# Designing a nanobody against an LprI family protein

How does a binder grip a helical surface where charged, polar and oily side chains lie side by side? Covering nonpolar atoms is generally favorable, but each polar group stripped of water needs a new partner. That is the problem posed by this site on a lysozyme inhibitor LprI family protein from Phyllobacteriaceae.

Target sequence: MIVALFDRPDERSKPMRAIAIAIPALFSVMPAFASNWYEGDYQRCADEDTTVDIVMCVGGLHEEWDARLNAAYRTAIEPLEGERRTQFRDVQRAWIAYRDANCGYYRSGEGTIAAIEGNVCMFALTRDRAEELEMLVGQ

Starting nanobody (VHH) sequence: EVQLVESGGGLVQAGGSLGLSCSASGLTDTSGPMGWYRQAPGKQREFVARIYSNGNTYYADTVKGRFTISRDNAKNTVYLQMNSLKPEDTAVYYCSSKSLFDPEYWGQGTLVTVSS

Predicted starting complex, target first:
């Protein structure tokens, strides 16, 4: 992640996450928006011993946020009627389709890291949407 | 009308394996997650496993590493492979279809008994 060109007089070891994607120089190369996926609640899972344990721990985070998302959605749609209600439901349906497709893309990647990336994608996108809806309904 | 039909339950020795399946019909939103819950005598129903149509899976801590959920999207069928079974796994296992846009649906359950 992280691009590209990092070797100069000022090159230094980047702060490493637990795992050690330690490289005499790499990067990358995670995009800025992907990096918030590994912040906050994810840190409760960062010290797990194995890939399977990380995947399972992140699955629990997703379940917690799924419950919050569903509650916020039900609160938001309850007072809506007619075209506004239909629009809001359609927006949420489109968002679910996007999340599932995007996270399916990461899950189908190469190597054992893909299971982690798929679950982290599900957790982080669900968290972000839940927070968005909670703000919408004043929670 | 939505129907979820479980099959595959039965009696198995501790340490053995058993596979469950659940066929769903009549769902209006077939992209929603499906899963398994179980209820032992005298206990509350508890979550076992869930799978999304994109293949992402989630498990209860009590079955971690022993159970595997899988899904055939074309058949609207979800499977639960249970390995290294323990007497504590004895329960009625229920298939569930959870969708934000529809009521939560449940099957009638299939009994799994693990003898020591």
């Amino acid at each position: 992640m992280i691009v590209a060109l990092f070797d100069r007089p000022d090159e230094r070891s980047k702060p490493m996450r637990a795992i050690a994607i330690a490289i005499p120089a790499l990067f990358s190369v995670m995009p800025a928006f992907a990096s918030n996926w590994y912040e906050g609640d994810y840190q409760r899972c960062a010290d797990e011993d194995t890939t399977v344990d990380i995947v399972m721990c992140v699955g629990g985070l997703h379940e917690e946020w799924d419950a919050r998302l569903n509650a916020a959605y039900r609160t938001a749609i309850e007072p809506l009627e007619g075209e506004r209600r239909t629009q809001f439901r359609d927006v949420q349906r489109a968002w679910i389709a996007y999340r599932d497709a995007n996270c399916g893309y990461y899950r189908s990647g190469e190597g054992t890291i893909a299971a982690i990336e798929g679950n982290v994608c599900m957790f982080a996108l669900t968290r972000d949407r839940a927070e968005e809806l909670e703000m919408l309904v004043g929670q | 009308e939505v129907q979820l039909v479980e099959s595959g339950g039965g009696l198995v020795q501790a340490g053995g394996s058993l596979g469950l399946s659940c066929s769903a019909s009549g769902l209006t939103d077939t992209s929603g997650p499906m899963g398994w819950y179980r209820q032992a005598p005298g206990k509350q129903r508890e979550f076992v496993a869930r799978i999304y149509s994109n293949g992402n899976t989630y498990y209860a801590d009590t079955v971690k590493g022993r159970f595997t959920i899988s899904r055939d999207n074309a058949k609207n069928t979800v499977y639960l492979q249970m390995n290294s079974l323990k007497p504590e796994d004895t329960a009625v296992y229920y298939c569930s279809s959870k969708s934000l846009f529809d009521p939560e649906y449940w099957g009638q359950g299939t009994l799994v008994t693990v003898s020591s």

Every structure and effect described here comes from a computer prediction, not a measurement. Residues are numbered sequentially along each chain, without an antibody numbering scheme.

The starting binder meets the target mainly through CDR2, which lies against target Met56, His62, Glu63 and Met122, and CDR3, which lies against target Tyr73, Gln92, Ile96 and their neighbors. Each round makes substitutions in the current lead, meaning the best binder so far, and is judged against it.

Round 1. What would you expect N54D/Y58Q to do to the strength of binding? Probably weaken it. In the lead's CDR2, Asn54 hydrogen-bonds to the backbone of target Asp100, and Tyr58 rests on target Gly59, His62 and Glu63. The variant cannot be placed reliably on the target. Aspartate may be repelled by Asp100, and glutamine gives up an aromatic face, but either change could be responsible. The starting design remains the lead.

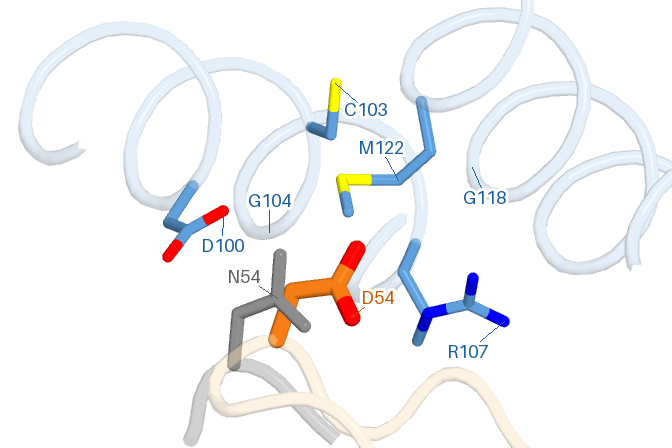
N54D is shown near target Asp100, Gly104 and Arg107, with the old side chain gray, the new one orange and target residues blue. Only one of the repeated predictions is pictured each time, with dashes for its possible hydrogen bonds; the description keeps to bonds found in a majority of the models.

Round 2. Could Y59E weaken the interaction with the target? Yes, it is predicted to. Binder Tyr59, in CDR2, lies against target Met56, and with glutamate there no dependable binding arrangement emerges. A charged carboxylate is plausibly a poor neighbor for the nonpolar methionine. Tyr59 stays.

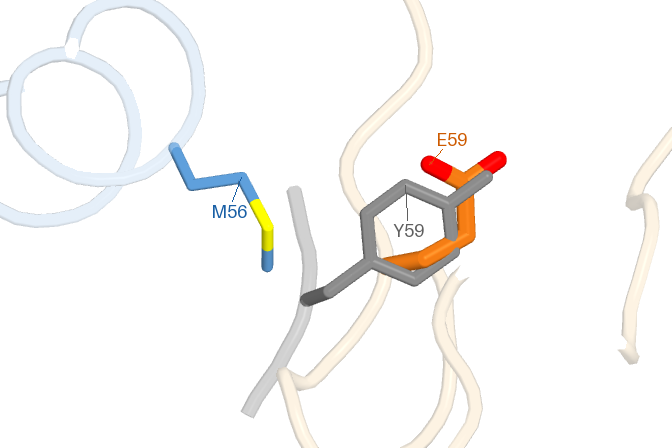
Y59E is shown beside target Met56.

Round 3. Is L100F likely to be harmful to binding? No, it is expected to be beneficial. In CDR3, Leu100 touches target Asn70 and Tyr73, while Phe100 also reaches Leu69, Gln92 and Ile96. The larger ring seems to fill this patch more completely, outweighing the loss of hydrogen bonds from binder Gly55 to target Arg107 and from binder Asn56 to the backbone of target Gly118. This variant becomes the current lead.

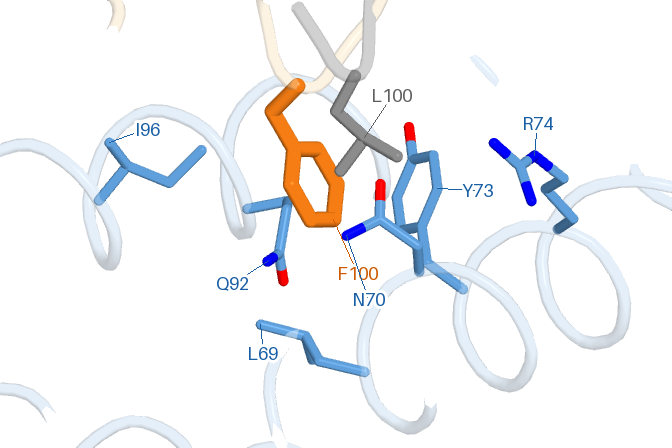
L100F is shown among target Leu69, Asn70, Tyr73, Gln92 and Ile96.

Round 4. Is binding enhanced by Y52F/N56R/F101Y? No, predicted binding is greatly diminished. In the lead, Tyr52 contacts target His62 and Met122, Asn56 sits against target Arg107, Gly118 and Met122, and Phe101 nestles among target Tyr73, Arg89, Gln92, Arg93 and Ile96. The variant yields no convincing complex. An arginine next to Arg107 invites repulsion, and a new hydroxyl at position 101 may be hard to bury, but no single cause is isolated. All three are discarded.

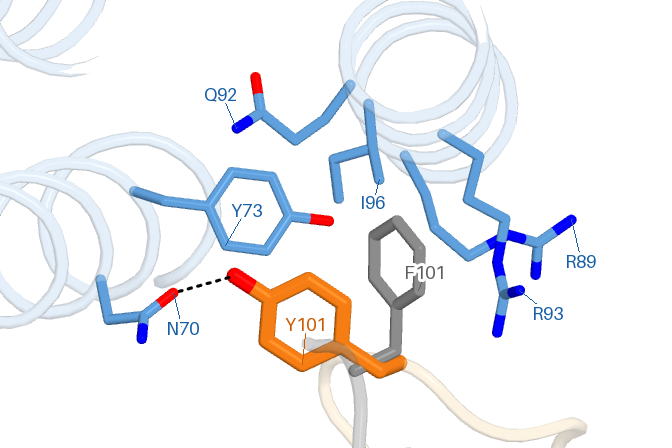
F101Y is shown with target Tyr73, Arg89, Gln92, Arg93 and Ile96.

Round 5. What, if anything, should F100L/D102E/E104V do to binding? It is predicted to weaken it sharply. Binder Asp102 and Glu104 have no consistent contact with the target, whereas Phe100 spans the patch around target Tyr73 and Ile96. The variant's placement is uncertain. Leucine is compatible with a defined complex in the starting design, so the other CDR3 substitutions may add to the damage in a way the contacts do not explain. The lead is unchanged.

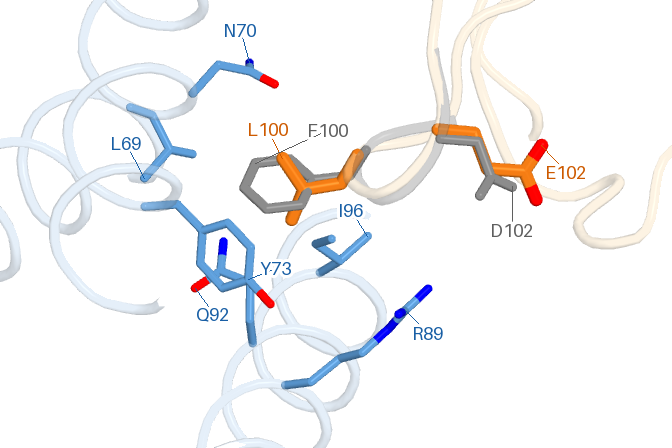
F100L/D102E is shown laid onto the earlier design's pose, near target Tyr73, Arg89 and Ile96.

Round 6. Could Y58F weaken the interaction? Unlikely; predicted binding stays similar. In the current lead, Tyr58 lies on target Gly59, His62 and Asn119. Phenylalanine keeps those contacts and adds target Met122, which suggests that the hydroxyl is dispensable in this setting. With no clear gain, Tyr58 is retained.

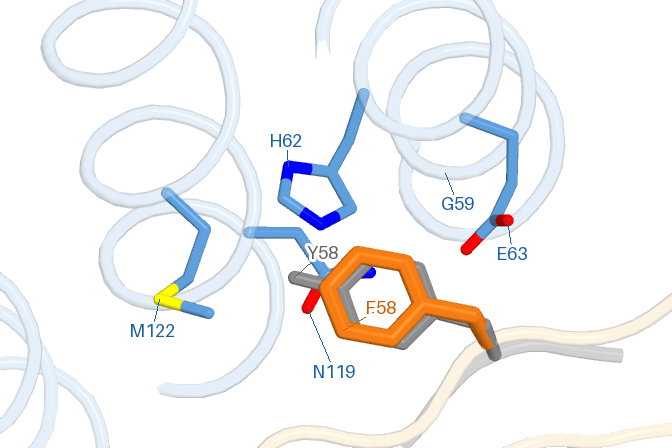
Y58F is shown against target Gly59, His62, Glu63, Asn119 and Met122.

Round 7. Is F100M likely to harm binding? No, it is expected to be neutral. Binder Met100 loses target Asn70 but still reaches Leu69, Tyr73, Gln92 and Ile96, so a long, flexible nonpolar chain can apparently stand in for the ring. Polar gains elsewhere may help, including a hydrogen bond from binder Tyr52 to target His62 and a salt bridge from binder Lys98 to target Asp66. The lead keeps Phe100.

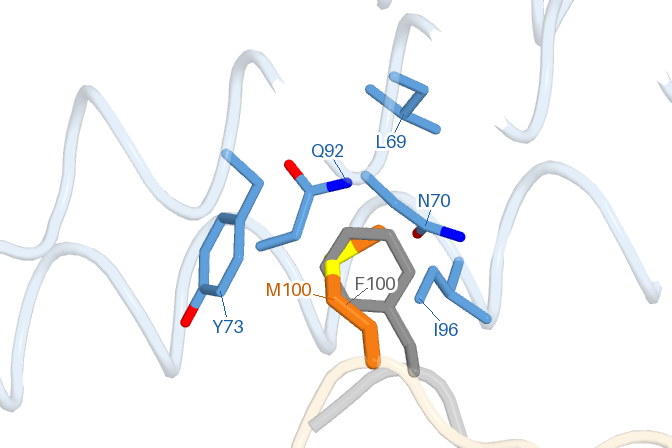
F100M is shown among target Leu69, Asn70, Tyr73, Gln92 and Ile96.

Round 8. Does T57H/Y59M enhance binding? Yes, predicted binding is greatly enhanced. The contacts of these two CDR2 residues do not explain why. Thr57 makes a backbone hydrogen bond to target Asn119, whereas His57 only grazes target Val55, Arg107 and Asn119, and Met59 has less contact with target Met56 than Tyr59 does.

The benefit may be indirect, since binder Tyr52 gains a hydrogen bond to target His62, and binder Asn56 gains hydrogen bonds to the backbone of target Cys103 and Asn119. Perhaps the loop seats better, though neither substitution can be credited alone. Both enter the current lead.

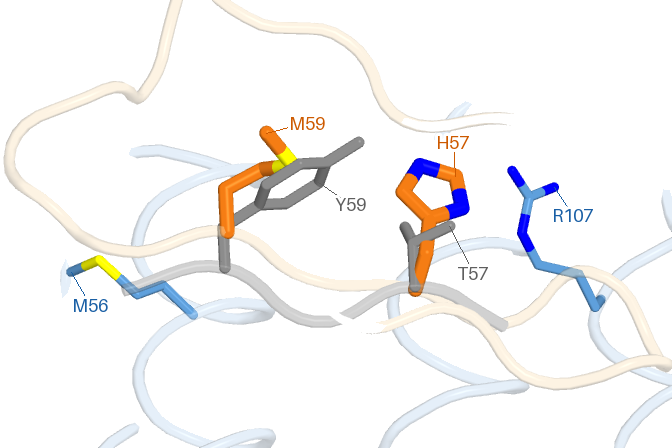
T57H/Y59M is shown with target Met56 and Arg107.

Round 9. What would you expect from Y52T? Much weaker binding, by the prediction. Binder Tyr52 hydrogen-bonds to target His62 and presses against both His62 and Met122. With threonine, the binder finds no reliable position. Threonine also carries a hydroxyl, but it presumably lacks the reach and broad surface needed to span these residues. Tyr52 stays.

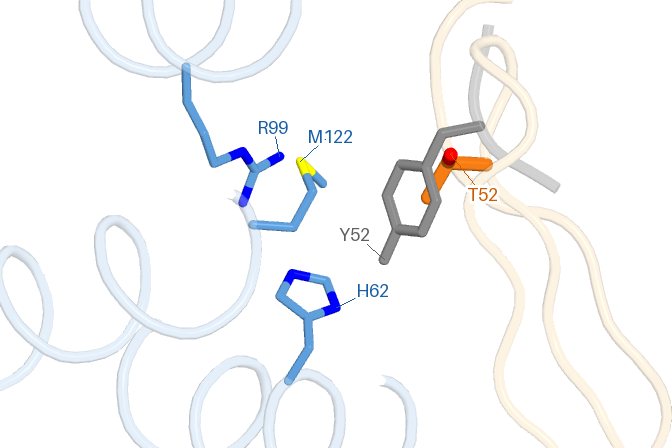
Y52T is shown near target His62, Arg99 and Met122.

Round 10. Could Y52S/G55K/N56S weaken the interaction? Yes, it is predicted to weaken it severely. Unlike tyrosine, binder Ser52 misses target His62 and only brushes Met122. Binder Ser56 hydrogen-bonds to target Asn119 but gives up the asparagine's bond to Cys103 and its contact with Arg107, Gly118 and Met122. Binder Lys55 gains a backbone hydrogen bond to target Arg107, which Gly55 merely skims. The small serines probably leave too much surface uncovered, although the three effects cannot be separated. None is kept.

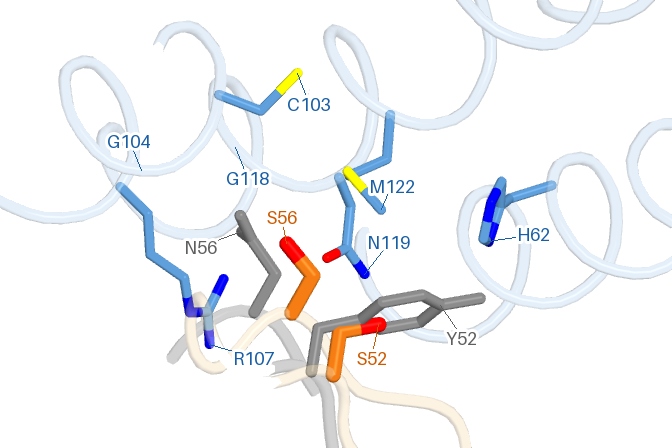
Y52S/N56S is shown with target His62, Cys103, Arg107, Asn119 and Met122.

Round 11. Is Y58A/M59H/F100L likely to be harmful? Yes, it is expected to be very harmful to binding. Binder Ala58 still touches target Gly59 and Glu63 but cannot make the tyrosine's hydrogen bond to Glu63. Binder Leu100 retreats to target Asn70 and Tyr73, and the hydrogen bonds to target His62 and Cys103 also vanish. Binder His59 meets target Met56 more fully than Met59 does, apparently without offsetting the losses in both loops. The current lead stands.

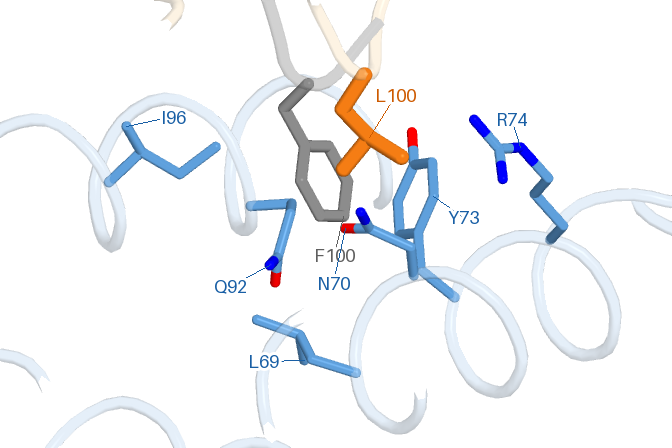
F100L is shown among target Leu69, Asn70, Tyr73, Gln92 and Ile96.

Round 12. Is binding enhanced by N54D/N56Y/F100S? No, it is computed to be far weaker. The lead's Asn54 and Asn56 hydrogen-bond to the target backbone at Asp100, Cys103 and Asn119, while its Phe100 covers the patch around target Tyr73. No trustworthy complex emerges for the variant. Charge repulsion at binder position 54, crowding at 56 and lost nonpolar surface at 100 are all possible causes. The variant is dropped.

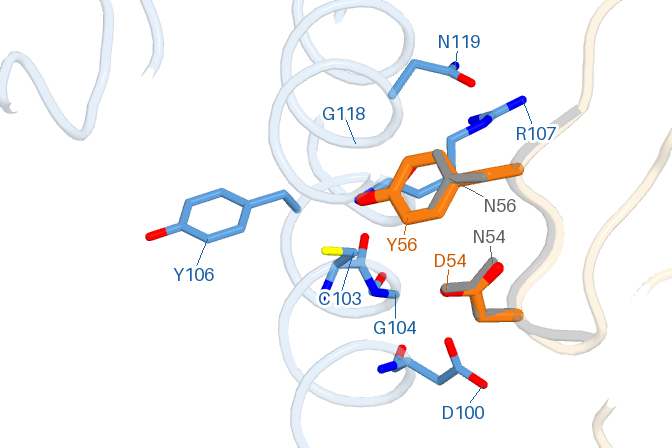
N54D/N56Y is shown laid onto the earlier design's pose, near target Asp100, Cys103, Arg107 and Asn119.

Round 13. What should Y58L/F101A do to the strength of binding? It is expected to reduce it greatly. Binder Tyr58 lies on target Gly59 and hydrogen-bonds to Glu63, and binder Phe101 fits between target Tyr73 and the helix running from Arg89 to Ile96. Without these rings, the binder has no well-defined placement. Alanine probably leaves a sizable gap, but the leucine may contribute too. Both aromatic residues stay.

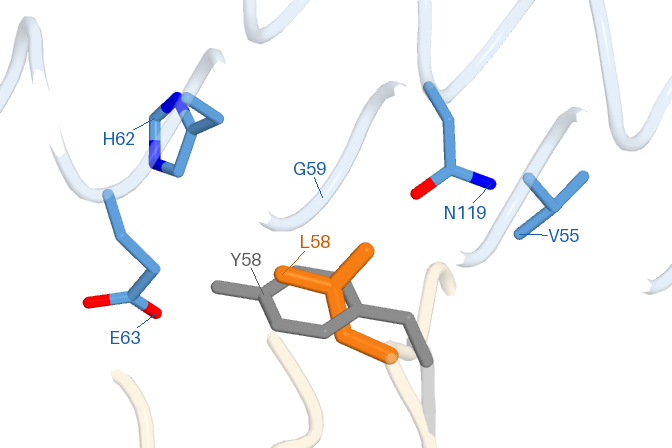
Y58L is shown laid onto the earlier design's pose, beside target Gly59, His62 and Glu63.

Round 14. Could S31I/F101I weaken the interaction? Yes, the predicted loss is large. Binder Ile101 keeps target Arg89 and Gln92 but loses Tyr73, Arg93 and Ile96. In CDR1, Ser31 lightly touches target Asp100, and Ile31 makes no lasting contact. The pattern suggests that position 101 needs size and shape as well as hydrophobicity, though S31I may share the blame. Neither is carried forward.

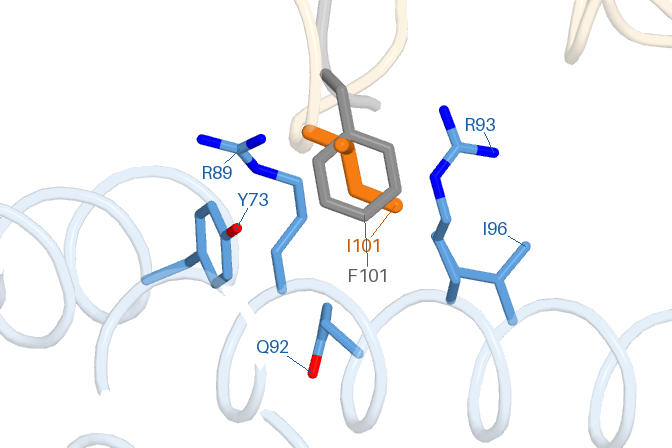
F101I is shown with target Tyr73, Arg89, Gln92, Arg93 and Ile96.

Round 15. Is R50H/N56H/M59Y likely to harm binding? No, it is predicted to be beneficial. In CDR2, His50 replaces the arginine's salt bridge to target Glu63 with a hydrogen bond. Binder His56 trades the asparagine's bonds to the target backbone for hydrogen bonds to His62, Arg107 and Asn119, and rests against His62, Asn119 and Met122. Binder Tyr59, like Met59, only grazes target Met56.

An imidazole offers a donor, an acceptor and a flat face, which may suit this mixed patch, but the gain belongs to the three substitutions together. It comes despite binder Tyr52 and Tyr58 losing their hydrogen bonds. This variant becomes the current lead.

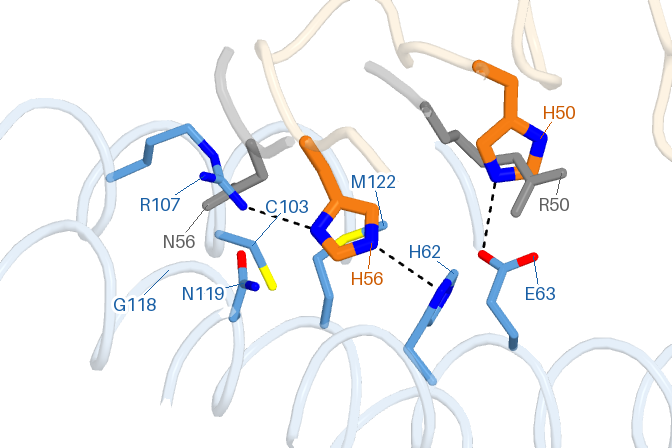
R50H/N56H is shown with target His62, Glu63, Arg107, Asn119 and Met122.

Round 16. Does F100S enhance binding? No, predicted binding falls steeply. Binder Phe100 contacts target Leu69, Asn70, Tyr73, Gln92 and Ile96, and serine alone is enough to leave the complex ill-defined. A small polar side chain presumably cannot cover this largely nonpolar patch. Phe100 stays.

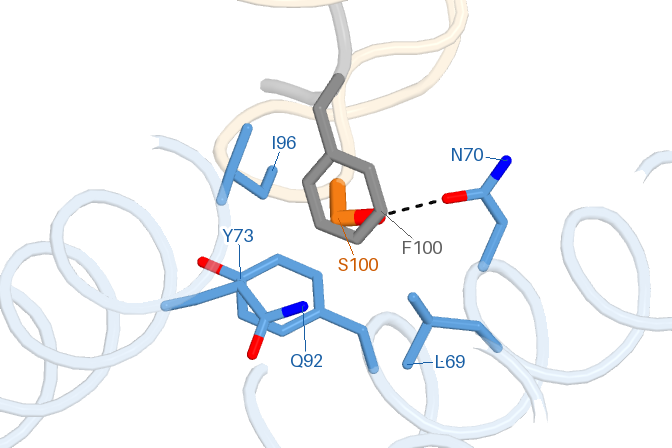
F100S is shown among target Leu69, Asn70, Tyr73, Gln92 and Ile96.

The best design overall comes from round 15. It carries R50H/N56H/T57H/L100F relative to the start, with position 59 back to tyrosine. Its interface is confidently modelled, and its predicted binding is far better than that of the starting nanobody.

Final sequence: EVQLVESGGGLVQAGGSLGLSCSASGLTDTSGPMGWYRQAPGKQREFVAHIYSNGHHYYADTVKGRFTISRDNAKNTVYLQMNSLKPEDTAVYYCSSKSFFDPEYWGQGTLVTVSS

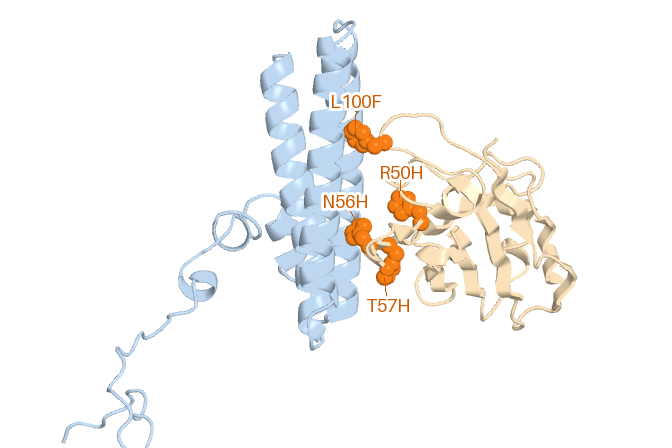
The whole final complex is shown with the target pale blue, the binder pale orange and the side chains that differ from the start as orange spheres.

What, then, does this target want from a binder? In CDR3, the predictions favor two large nonpolar side chains around target Tyr73 and Ile96. At binder position 100, phenylalanine and methionine do about equally well, leucine less well and serine very poorly. At 101 they favor phenylalanine, although its replacements are tested only alongside other substitutions.

In CDR2, they favor Tyr52 against target His62 and Met122, an aromatic ring at position 58 over target Gly59, and an uncharged residue at 59 near target Met56. On evidence from combined substitutions, they also favor Asn54 at the backbone of target Asp100 and histidines at 50, 56 and 57. His50 and His56 supply hydrogen bonds, while any benefit from His57 seems indirect.

The predictions argue most directly against small polar side chains at binder positions 52 and 100 and against glutamate at 59. More tentatively, they discourage aspartate at 54, arginine, tyrosine or serine at 56, and shrinking the side chain at 58 or 101.